User: What chemical problem does this site on the DnaA regulatory inactivator Hda pose for a binder?

Advisor: The site mixes hydrophobic side chains, exposed strand backbone and charges of both signs. A binder has to cover the nonpolar patches while offering partners to the polar groups around them. Every structure and binding effect here is a model prediction, and experiments might show otherwise.

User: The target sequence is: MHQIPLPVSISEYMTFETFYSSSNKVVIDSIKDDKNKLLWIAGLKGSGKTHILQATLNYMDDGINRLLYLPMRESKDFTPDILDNLDQFDLVAIDDIENVIGDFSWEEQLLILYEELIHTKSRILISSSDTPQGLSFKLPDLASRFSLGLVDRLKPMNEEQMIEAISLHAKVRGFNLPQDVAKYLISRVPRDVSVLVDIIKLLDYESLSKQRKLTIPFIKTVLDIK

The starting minibinder, which has three helices, is: NSEEREASKVARLAQQLAADEGANDEEIEEILEELQKLLEKVKKEEEEDDDDDDDDDDDDDEERRRDRKFATIQLNIAIKLLKIKLKRRRERR

Co-folded model of the target and the binder:
């Protein structure tokens, strides 16, 4: 079997450790409790919904578990039959479900999926822009069923929490990010976890490549900031 | 079953890659080609098992069939997602 050249660094760094903030500990604890068969994670863009779903997949990946990840943002050319016969998976992670809510055929198949999985060992983890009550379902029965699961909301990170997160990402990669540097970065870039992770990767590469310490002047050069 | 489970894991990681805006088109095309090869290999192994008309199923044969079914589902989803991603990028140019 050929080795596929996937960007391993993205998968390896999408963990509960790199996502964890005290304000979202409840959501992580809910995920780790396997008695929660249906979880709905609501959150604004940039709050870390995709990160927490991917962290869950990495957490549960033990070589035995059957894990499926369905990014609904990319699914407009799919038919609802992609949801057929999923009851034998241990976890079905459905990211950005709002992209298919309001479509009768998709909702009908989601209702069938719910009815198949609720009586098995399978877990369903859903991310969405809003709670089930905040979305415009065509099928009220589906909205009612999704509301019976555990519904959690990701809290956006404030500046201090973002500094902690970027420092933790740097530490996991093996370097120390001074707090004044972290504050500088947070002041100049969007508050988006994925953007911060990309910046950390770039700084790690440039610092090693050019054998330079991570100072504010160096970072200005790398990021082309005046 | 180790091979089939590895193919399933690779397919799942490719599904996650489809959500990553940082991957370049050449990497996506290379990964897509490898996924299609893995799918072809899984289908060929399924045909070889079907040609054996022995009714004597053991636990190892049943586990391999289940692993192959999961790998097929994962590979089909990953292939579709990466094709959609490439199509969208070509339309933006």
């Amino acid at each position: 079997m050929h080795q596929i050249p996937l960007p391993v660094s993205i998968s390896e760094y999408m963990t509960f450790e790199t996502f964890y903030s005290s304000s979202n500990k409840v959501v992580i604890d809910s995920i780790k409790d396997d008695k929660n068969k249906l979880l709905w994670i609501a959150g604004l863009k940039g709050s870390g919904k995709t990160h927490i779903l991917q962290a869950t997949l990495n957490y549960m990946d033990d070589g035995i578990n059957r894990l499926l990840y369905l990014p609904m943002r990319e699914s407009k050319d799919f038919t609802p039959d992609i949801l057929d016969n999923l009851d034998q998976f241990d976890l079905v992670a459905i990211d950005d479900i709002e992209n298919v809510i309001g479509d009768f055929s998709w909702e009908e198949q989601l209702l069938i999926l719910y009815e198949e999985l609720i009586h098995t060992k399978s877990r369903i983890l859903i991310s969405s822009s809003d709670t089930p009550q905040g979305l415009s379902f065509k099928l009220p029965d589906l909205a009612s069923r999704f509301s019976l699961g555990l519904v959690d909301r990701l809290k956006p990170m404030n500046e201090e929490q973002m500094i902690e997160a970027i420092s933790l990402h740097a530490k996991v990669r093996g370097f120390n990010l001074p707090q004044d540097v972290a504050k500088y970065l947070i002041s100049r870039v969007p508050r988006d976890v994925s953007v911060l992770v990309d910046i950390i990767k770039l700084l790690d590469y440039e610092s090693l490549s050019k054998q330079r310490k991570l100072t504010i002047p160096f970072i200005k050069t790398v990021l082309d900031i005046k | 079953n180790s091979e089939e489970r590895e193919a399933s894991k690779v397919a799942r990681l490719a599904q996650q890659l489809a959500a990553d805006e940082g991957a370049n088109d050449e990497e996506i095309e290379e990964i897509l080609e490898e996924l299609q090869k893995l799918l072809e290999k899984v289908k060929k192994e399924e045909e070889e098992d079907d040609d054996d008309d022995d009714d004597d199923d053991d636990d190892d044969d049943e586990e391999r069939r289940r692993d192959r079914k999961f790998a097929t589902i994962q590979l089909n989803i990953a292939i579709k997602l990466l094709k959609i991603k490439l199509k969208r990028r070509r339309e933006r140019r």

All substitutions are in the binder. One mutant combines Ala19Val and Glu30Arg. Ala19, in helix 1, grazes the target's Tyr69, and Glu30, in helix 2, rests on its Pro5. How does it fare?

Advisor: It ranks far better than the start and becomes the baseline. Val19 sits against the target's Thr50, Gln54 and Tyr69, while Arg30 has no lasting contact. The pose shifts, and the binder's Glu4 gains a salt bridge to the target's Arg66. Valine plausibly fills space that alanine leaves empty, though neither substitution is tested alone.

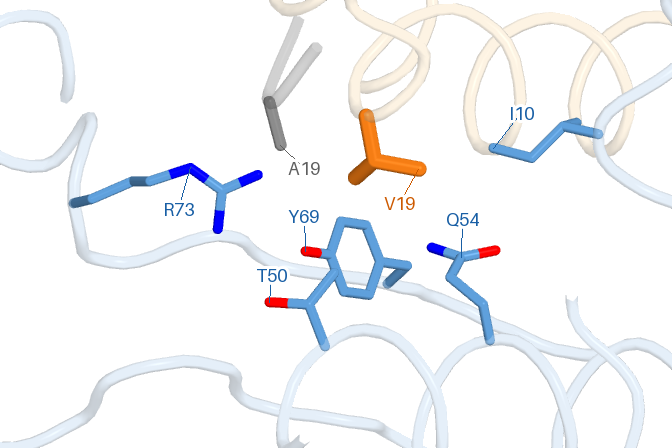
Ala19Val near the target's Thr50, Gln54 and Tyr69, with the old side chain gray, the new one orange and target residues blue. Throughout, dashed lines are the polar contacts of just the one model drawn; the text counts only contacts that most of the models share.

User: What about Phe70Met with Leu81Phe, in helix 3? Phe70 lies against the target's Arg66 and Phe89, and Leu81 against its Pro71 and Phe78.

Advisor: That is a large predicted loss, so the baseline stays. Met70 keeps the same partners and Phe81 adds the target's Leu70 and Glu74, but the binder's Glu4 loses its salt bridge. Touching more residues need not mean fitting better: the ring at 81 may be too bulky, or methionine may cover less than the ring it replaces.

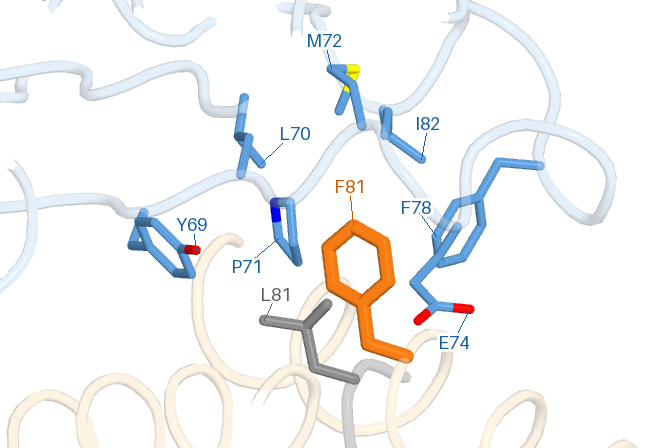
Leu81Phe beside the target's Leu70, Pro71, Glu74 and Phe78.

User: And Glu4Arg with Asp20Gln? Glu4 pairs with the target's Arg66, while Asp20, in the loop after helix 1, touches its Ile10 and pairs with its Lys201.

Advisor: The mutant ranks worse and is dropped. Arg4 finds no stable partner, and Gln20 retains only Ile10. Each substitution removes an acid facing a positive target residue, so lost charge pairing is the likely cost.

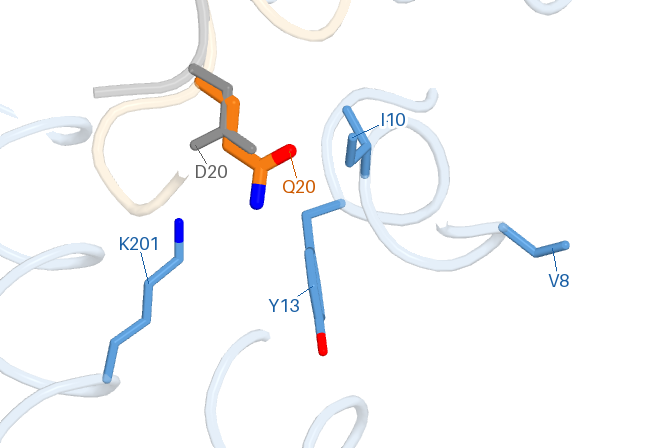
Asp20Gln with the target's Ile10, Tyr13 and Lys201.

User: How about Ser2Asp and Glu27Lys? Ser2 has no regular contact, and Glu27, in helix 2, only brushes the target's Leu6.

Advisor: The ranking is about level, and the baseline stands. Asp2 stays free of the target, while Lys27 leans on Leu6. Charge probably matters little at these peripheral positions.

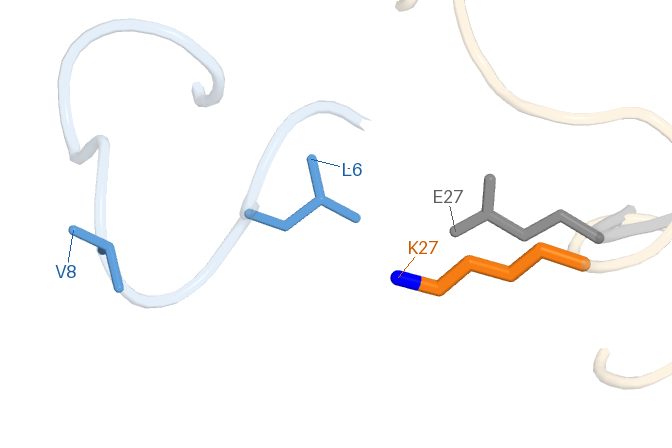
Glu27Lys near the target's Leu6 and Val8.

User: Lys80, in helix 3, lies against the target's Phe78. What does Lys80Leu do?

Advisor: It brings a predicted gain and joins the baseline. Leu80 meets the same ring, although the binder's Gln74 and Ile77 lose touch with the target's Phe89 and Leu70, respectively. This substitution comes alone, so it earns the credit. Leucine probably suits the aromatic surface because it covers it without bringing a charge that needs water.

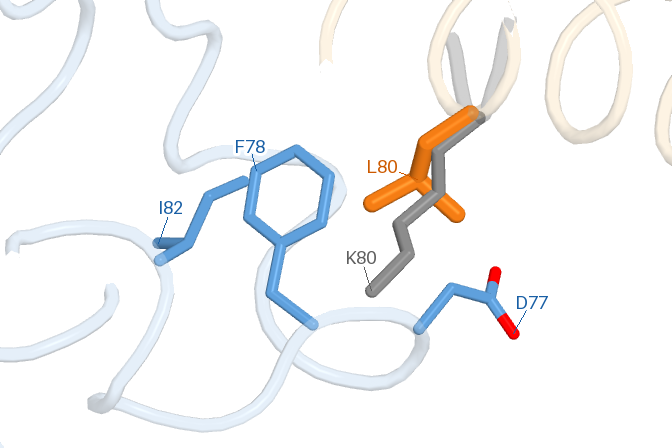
Lys80Leu beside the target's Asp77, Phe78 and Ile82.

User: What of Lys41Gln, at a helix 2 position with no persistent target contact?

Advisor: It makes little difference and is not kept. Gln41 is also away from the target, and exchanging one polar side chain for another there presumably leaves the interface undisturbed.

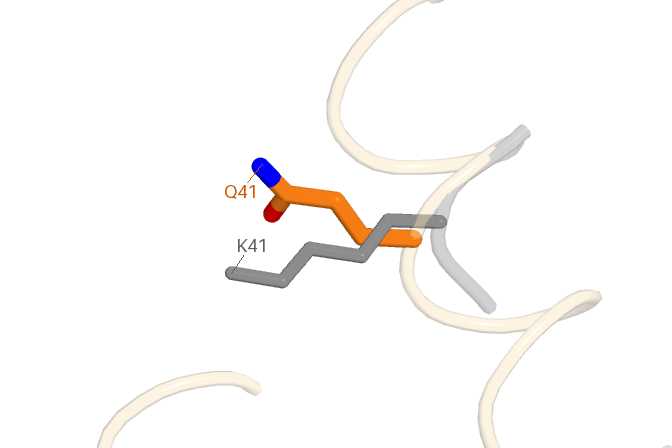
Lys41Gln, with no target residue close enough to be drawn.

User: Take Ile77Gln with Arg88Met, in helix 3. Ile77 nestles against the target's Leu68 and Ile82, and Arg88 forms salt bridges with its Glu74 and Asp77.

Advisor: This ranks far worse and is discarded. The prediction cannot place the binder reliably, so there are no new contacts to describe. Putting a polar amide on a hydrophobic patch and removing the partner of neighboring acids could each be costly, but their shares are unknown.

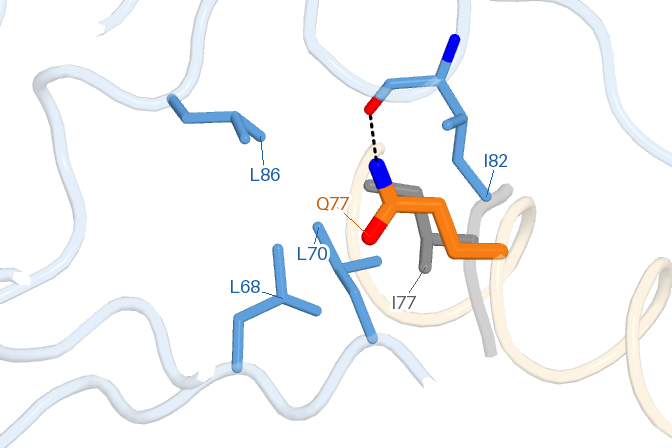
Ile77Gln with the target's Leu68, Leu70, Ile82 and Leu86.

User: And Ser8Met with Gly22Met? Ser8, in helix 1, holds no lasting contact, and Gly22, in the following loop, just reaches the target's Lys201.

Advisor: The pair ranks better and is carried forward. Met8 lies on the target's Ile64 and Arg66, and Met22 on its Lys201 and Leu202. The binder's Gln74 also bonds to the target's Leu67 backbone. Long, flexible side chains seem to extend the interface over nonpolar surface, including the carbon stems of arginine and lysine, though either methionine could account for the gain.

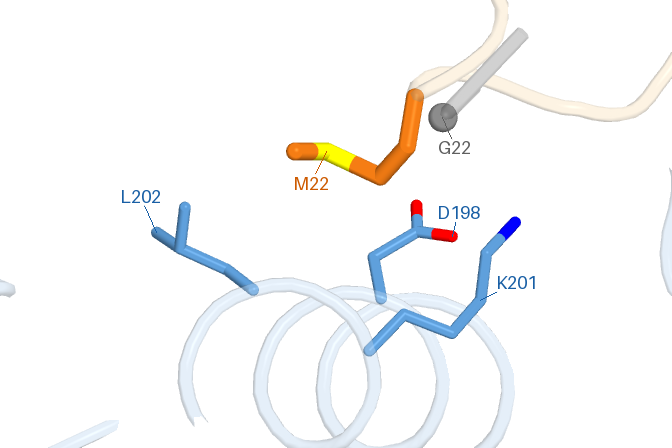
Gly22Met near the target's Asp198, Lys201 and Leu202.

User: What happens with Leu81Gln and Lys87Tyr? Leu81 covers the target's Pro71 and Phe78, and Lys87, further along helix 3, forms a salt bridge with its Asp77.

Advisor: A large predicted loss follows, leaving the baseline as it is. Gln81 keeps Pro71 but loses Phe78, and Tyr87 has no firm contact. The pose moves, and the binder's Glu4 and Met8 lose their partners. Giving up both hydrophobic cover and a charge pair probably loosens this end of helix 3.

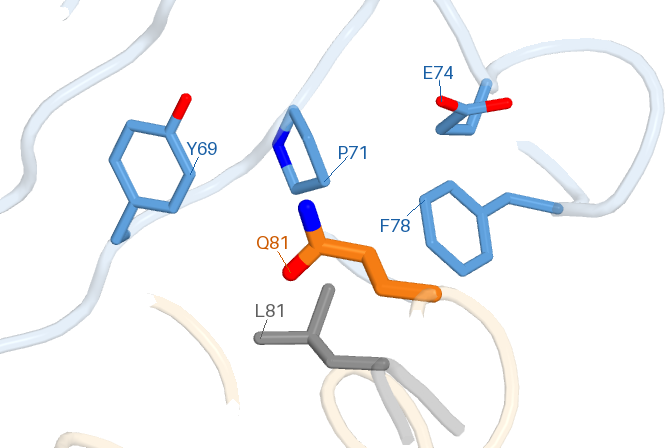
Leu81Gln beside the target's Pro71, Glu74 and Phe78.

User: How does Arg88Lys do, given that Arg88 pairs with the target's Glu74 and Asp77?

Advisor: It ranks about the same, and arginine stays. Lys88 keeps the Glu74 salt bridge but not the one to Asp77. A positive charge beside these acids may be enough, perhaps because the binder's Lys87 already serves Asp77.

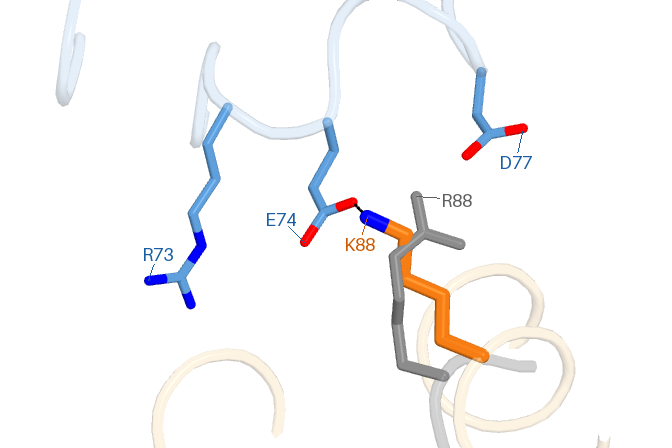
Arg88Lys with the target's Arg73, Glu74 and Asp77.

User: Consider Glu27Arg with Phe70Tyr. Glu27 now touches the target's Pro7, and Phe70 sits among its Arg66, Gln88 and Phe89.

Advisor: The result is a predicted loss, so neither is adopted. Both new residues keep the old partners, but the backbone of the binder's Arg66 loses a hydrogen bond to the target's Gln88. The contacts explain little here. The added hydroxyl may be awkward to accommodate, although Arg27 cannot be ruled out.

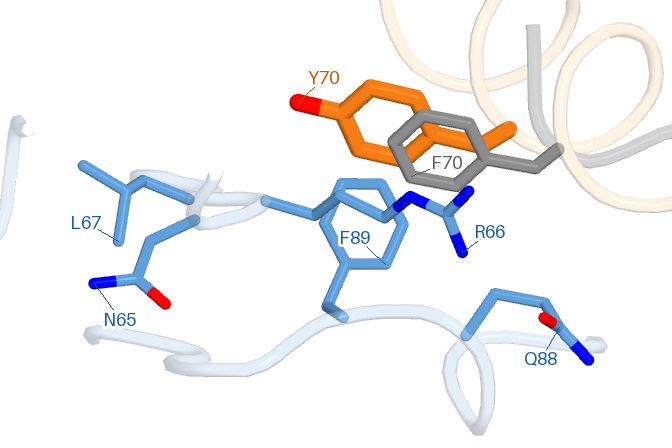
Phe70Tyr among the target's Arg66, Gln88 and Phe89.

User: What about Gln16Met with Glu27Leu? Gln16, in helix 1, touches the target's Ile10 and hydrogen-bonds to its Asn58, and Glu27 rests on its Pro7.

Advisor: There is no clear change in rank, and the baseline holds. Met16 contacts the target's Ile10 and Ser11 without the Asn58 bond, and Leu27 stays on Pro7. Added nonpolar contact may roughly offset lost hydrogen bonding.

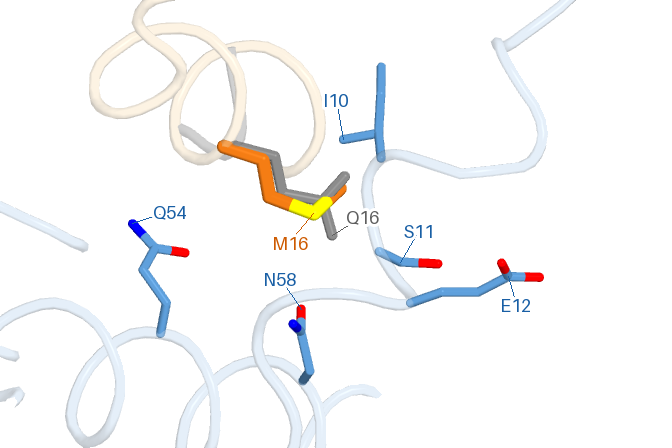
Gln16Met near the target's Ile10, Ser11 and Asn58.

User: And Arg12Tyr with Ile77Trp? Arg12, in helix 1, hydrogen-bonds to the target's Gln54 and Asn58 and lies on its Leu57. Ile77 meets its Leu68 and Ile82.

Advisor: That mutant ranks far worse and is set aside. Tyr12 bonds to the Leu57 backbone and touches the target's Leu57, Asp61 and Leu67, while Trp77 adds its Leu70 and Phe78. The pose shifts, however, and the binder's Glu4, Met8 and Gln15 all lose contacts. The bulky rings may push the binder out of register, and arginine's hydrogen bonds are gone too.

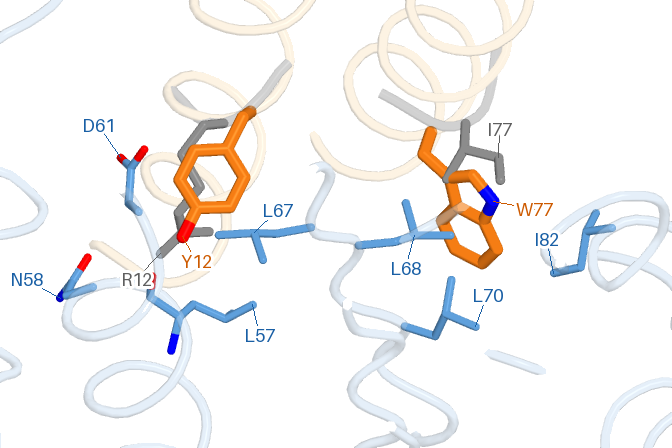
Ile77Trp and Arg12Tyr with the target's Leu57, Asn58, Asp61, Leu68 and Ile82.

User: How do Arg5Ser and Lys69His fare? Arg5, in helix 1, skims the target's Gly63, and Lys69, in helix 3, leans on its Asn85.

Advisor: They rank worse and are not retained. Ser5 has no stable contact, and His69 only grazes the target's Gln88. The binder's Met8 also leaves the target's Arg66, and its Gln15 loses a hydrogen bond to the target's Tyr69 backbone. The longer original side chains may help steady the edge of the interface.

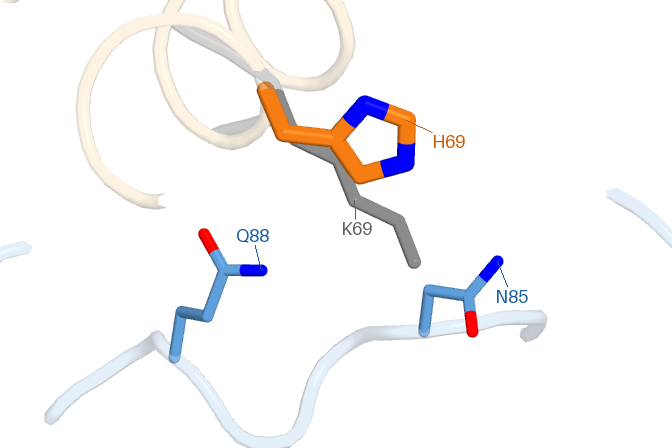
Lys69His near the target's Asn85 and Gln88.

User: What of Ile31Tyr with Glu34Met? Neither helix 2 position has a sustained contact with the target in the baseline.

Advisor: The predicted loss is large, and the baseline remains. Neither new residue engages the target, yet the binder's Glu4, Met8 and Gln15 lose contacts. Direct contacts do not explain this. One possibility is that the substitutions disturb how helix 2 supports helix 1.

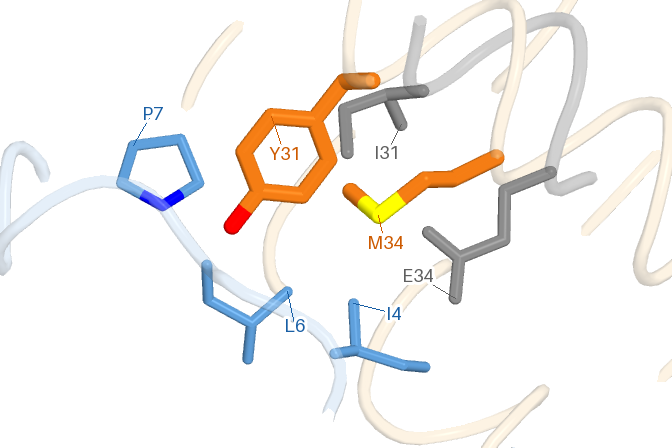
Ile31Tyr and Glu34Met with the target's Ile4, Leu6 and Pro7.

User: And Phe70Asn with Leu81Ile? Phe70 contacts the target's Arg66, Gln88 and Phe89, and Leu81 its Pro71 and Phe78.

Advisor: This ranks worse, so both originals stay. Asn70 loses Phe89 and Ile81 loses Phe78, so each gives up an aromatic partner on the target. Asparagine is small and polar, and isoleucine branches closer to the backbone than leucine, which may leave both short of their rings.

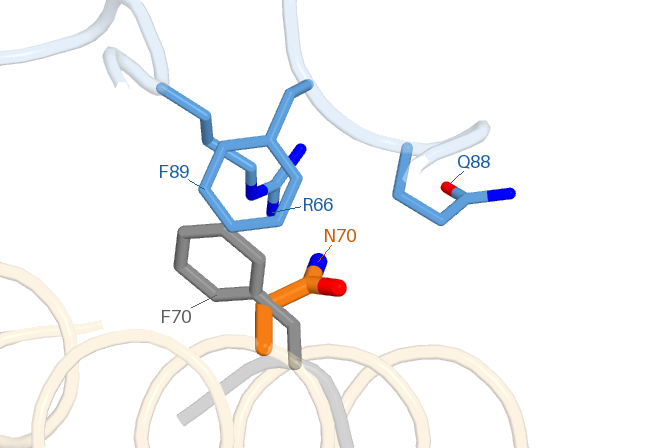
Phe70Asn beside the target's Arg66, Gln88 and Phe89.

User: What about Ile73Val with Gln74Asn, in helix 3? Ile73 rests on the target's Asn85 and Phe89, and Gln74 touches its Phe89 and bonds to its Leu67 backbone.

Advisor: The ranking is essentially unchanged, and neither is kept. Val73 makes only glancing contacts, and Asn74 keeps Phe89 without the backbone bond. The binder's Lys69 gains a hydrogen bond to the target's Asn85, which may compensate for the shorter side chains.

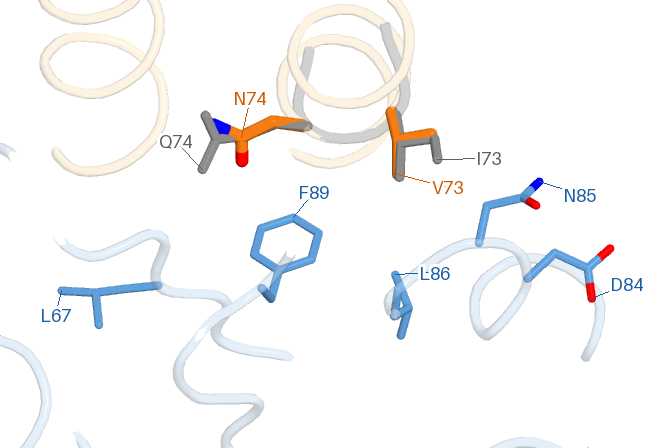
Ile73Val and Gln74Asn near the target's Leu67, Asn85 and Phe89.

User: Which design is best overall?

Advisor: The baseline carrying Ser8Met, Ala19Val, Gly22Met, Glu30Arg and Lys80Leu ranks far better than the start, and its interface is predicted with confidence.

Its sequence is: NSEEREAMKVARLAQQLAVDEMANDEEIERILEELQKLLEKVKKEEEEDDDDDDDDDDDDDEERRRDRKFATIQLNIAILLLKIKLKRRRERR

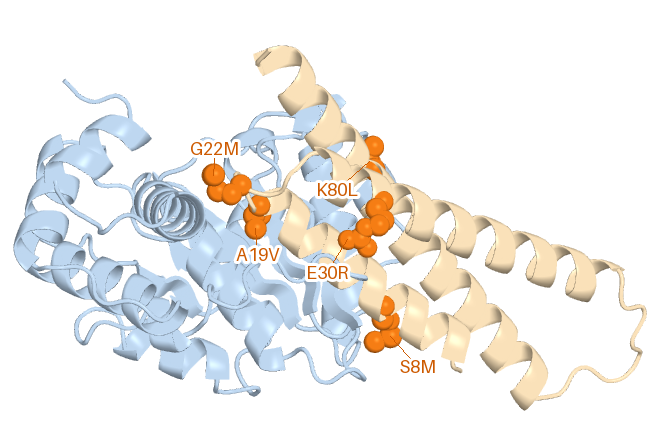
The whole final complex, with the target pale blue, the binder pale orange and the side chains that differ from the start as orange spheres.

User: What does this target want from a binder?

Advisor: The predictions favor an interface carried by helices 1 and 3, with hydrophobic side chains of the right size. On helix 3, that means Phe70 against the target's Phe89, Ile77 against its Leu68 and Ile82, and leucines at 80 and 81 against its Phe78. On helix 1 and the following loop, they favor Val19 beside the target's Tyr69, with methionines at 8 and 22 extending the covered surface.

Around these, the preferred designs match polar groups. The binder's Glu4 and Asp20 face the target's Arg66 and Lys201, and positive residues at 87 and 88 face its Asp77 and Glu74. The binder's Arg12 bonds to the target's Gln54 and Asn58, and its Gln15 to the target's strand backbone. Binder positions 2, 16, 41, 73 and 74 tolerate the changes tried.

The predictions argue against polar residues or larger rings at binder positions 70, 77 and 81, against removing charge pairs, and against assuming that helix 2 can change freely. Most of this evidence comes from paired substitutions, so the overall pattern is firmer than the verdict on any one residue.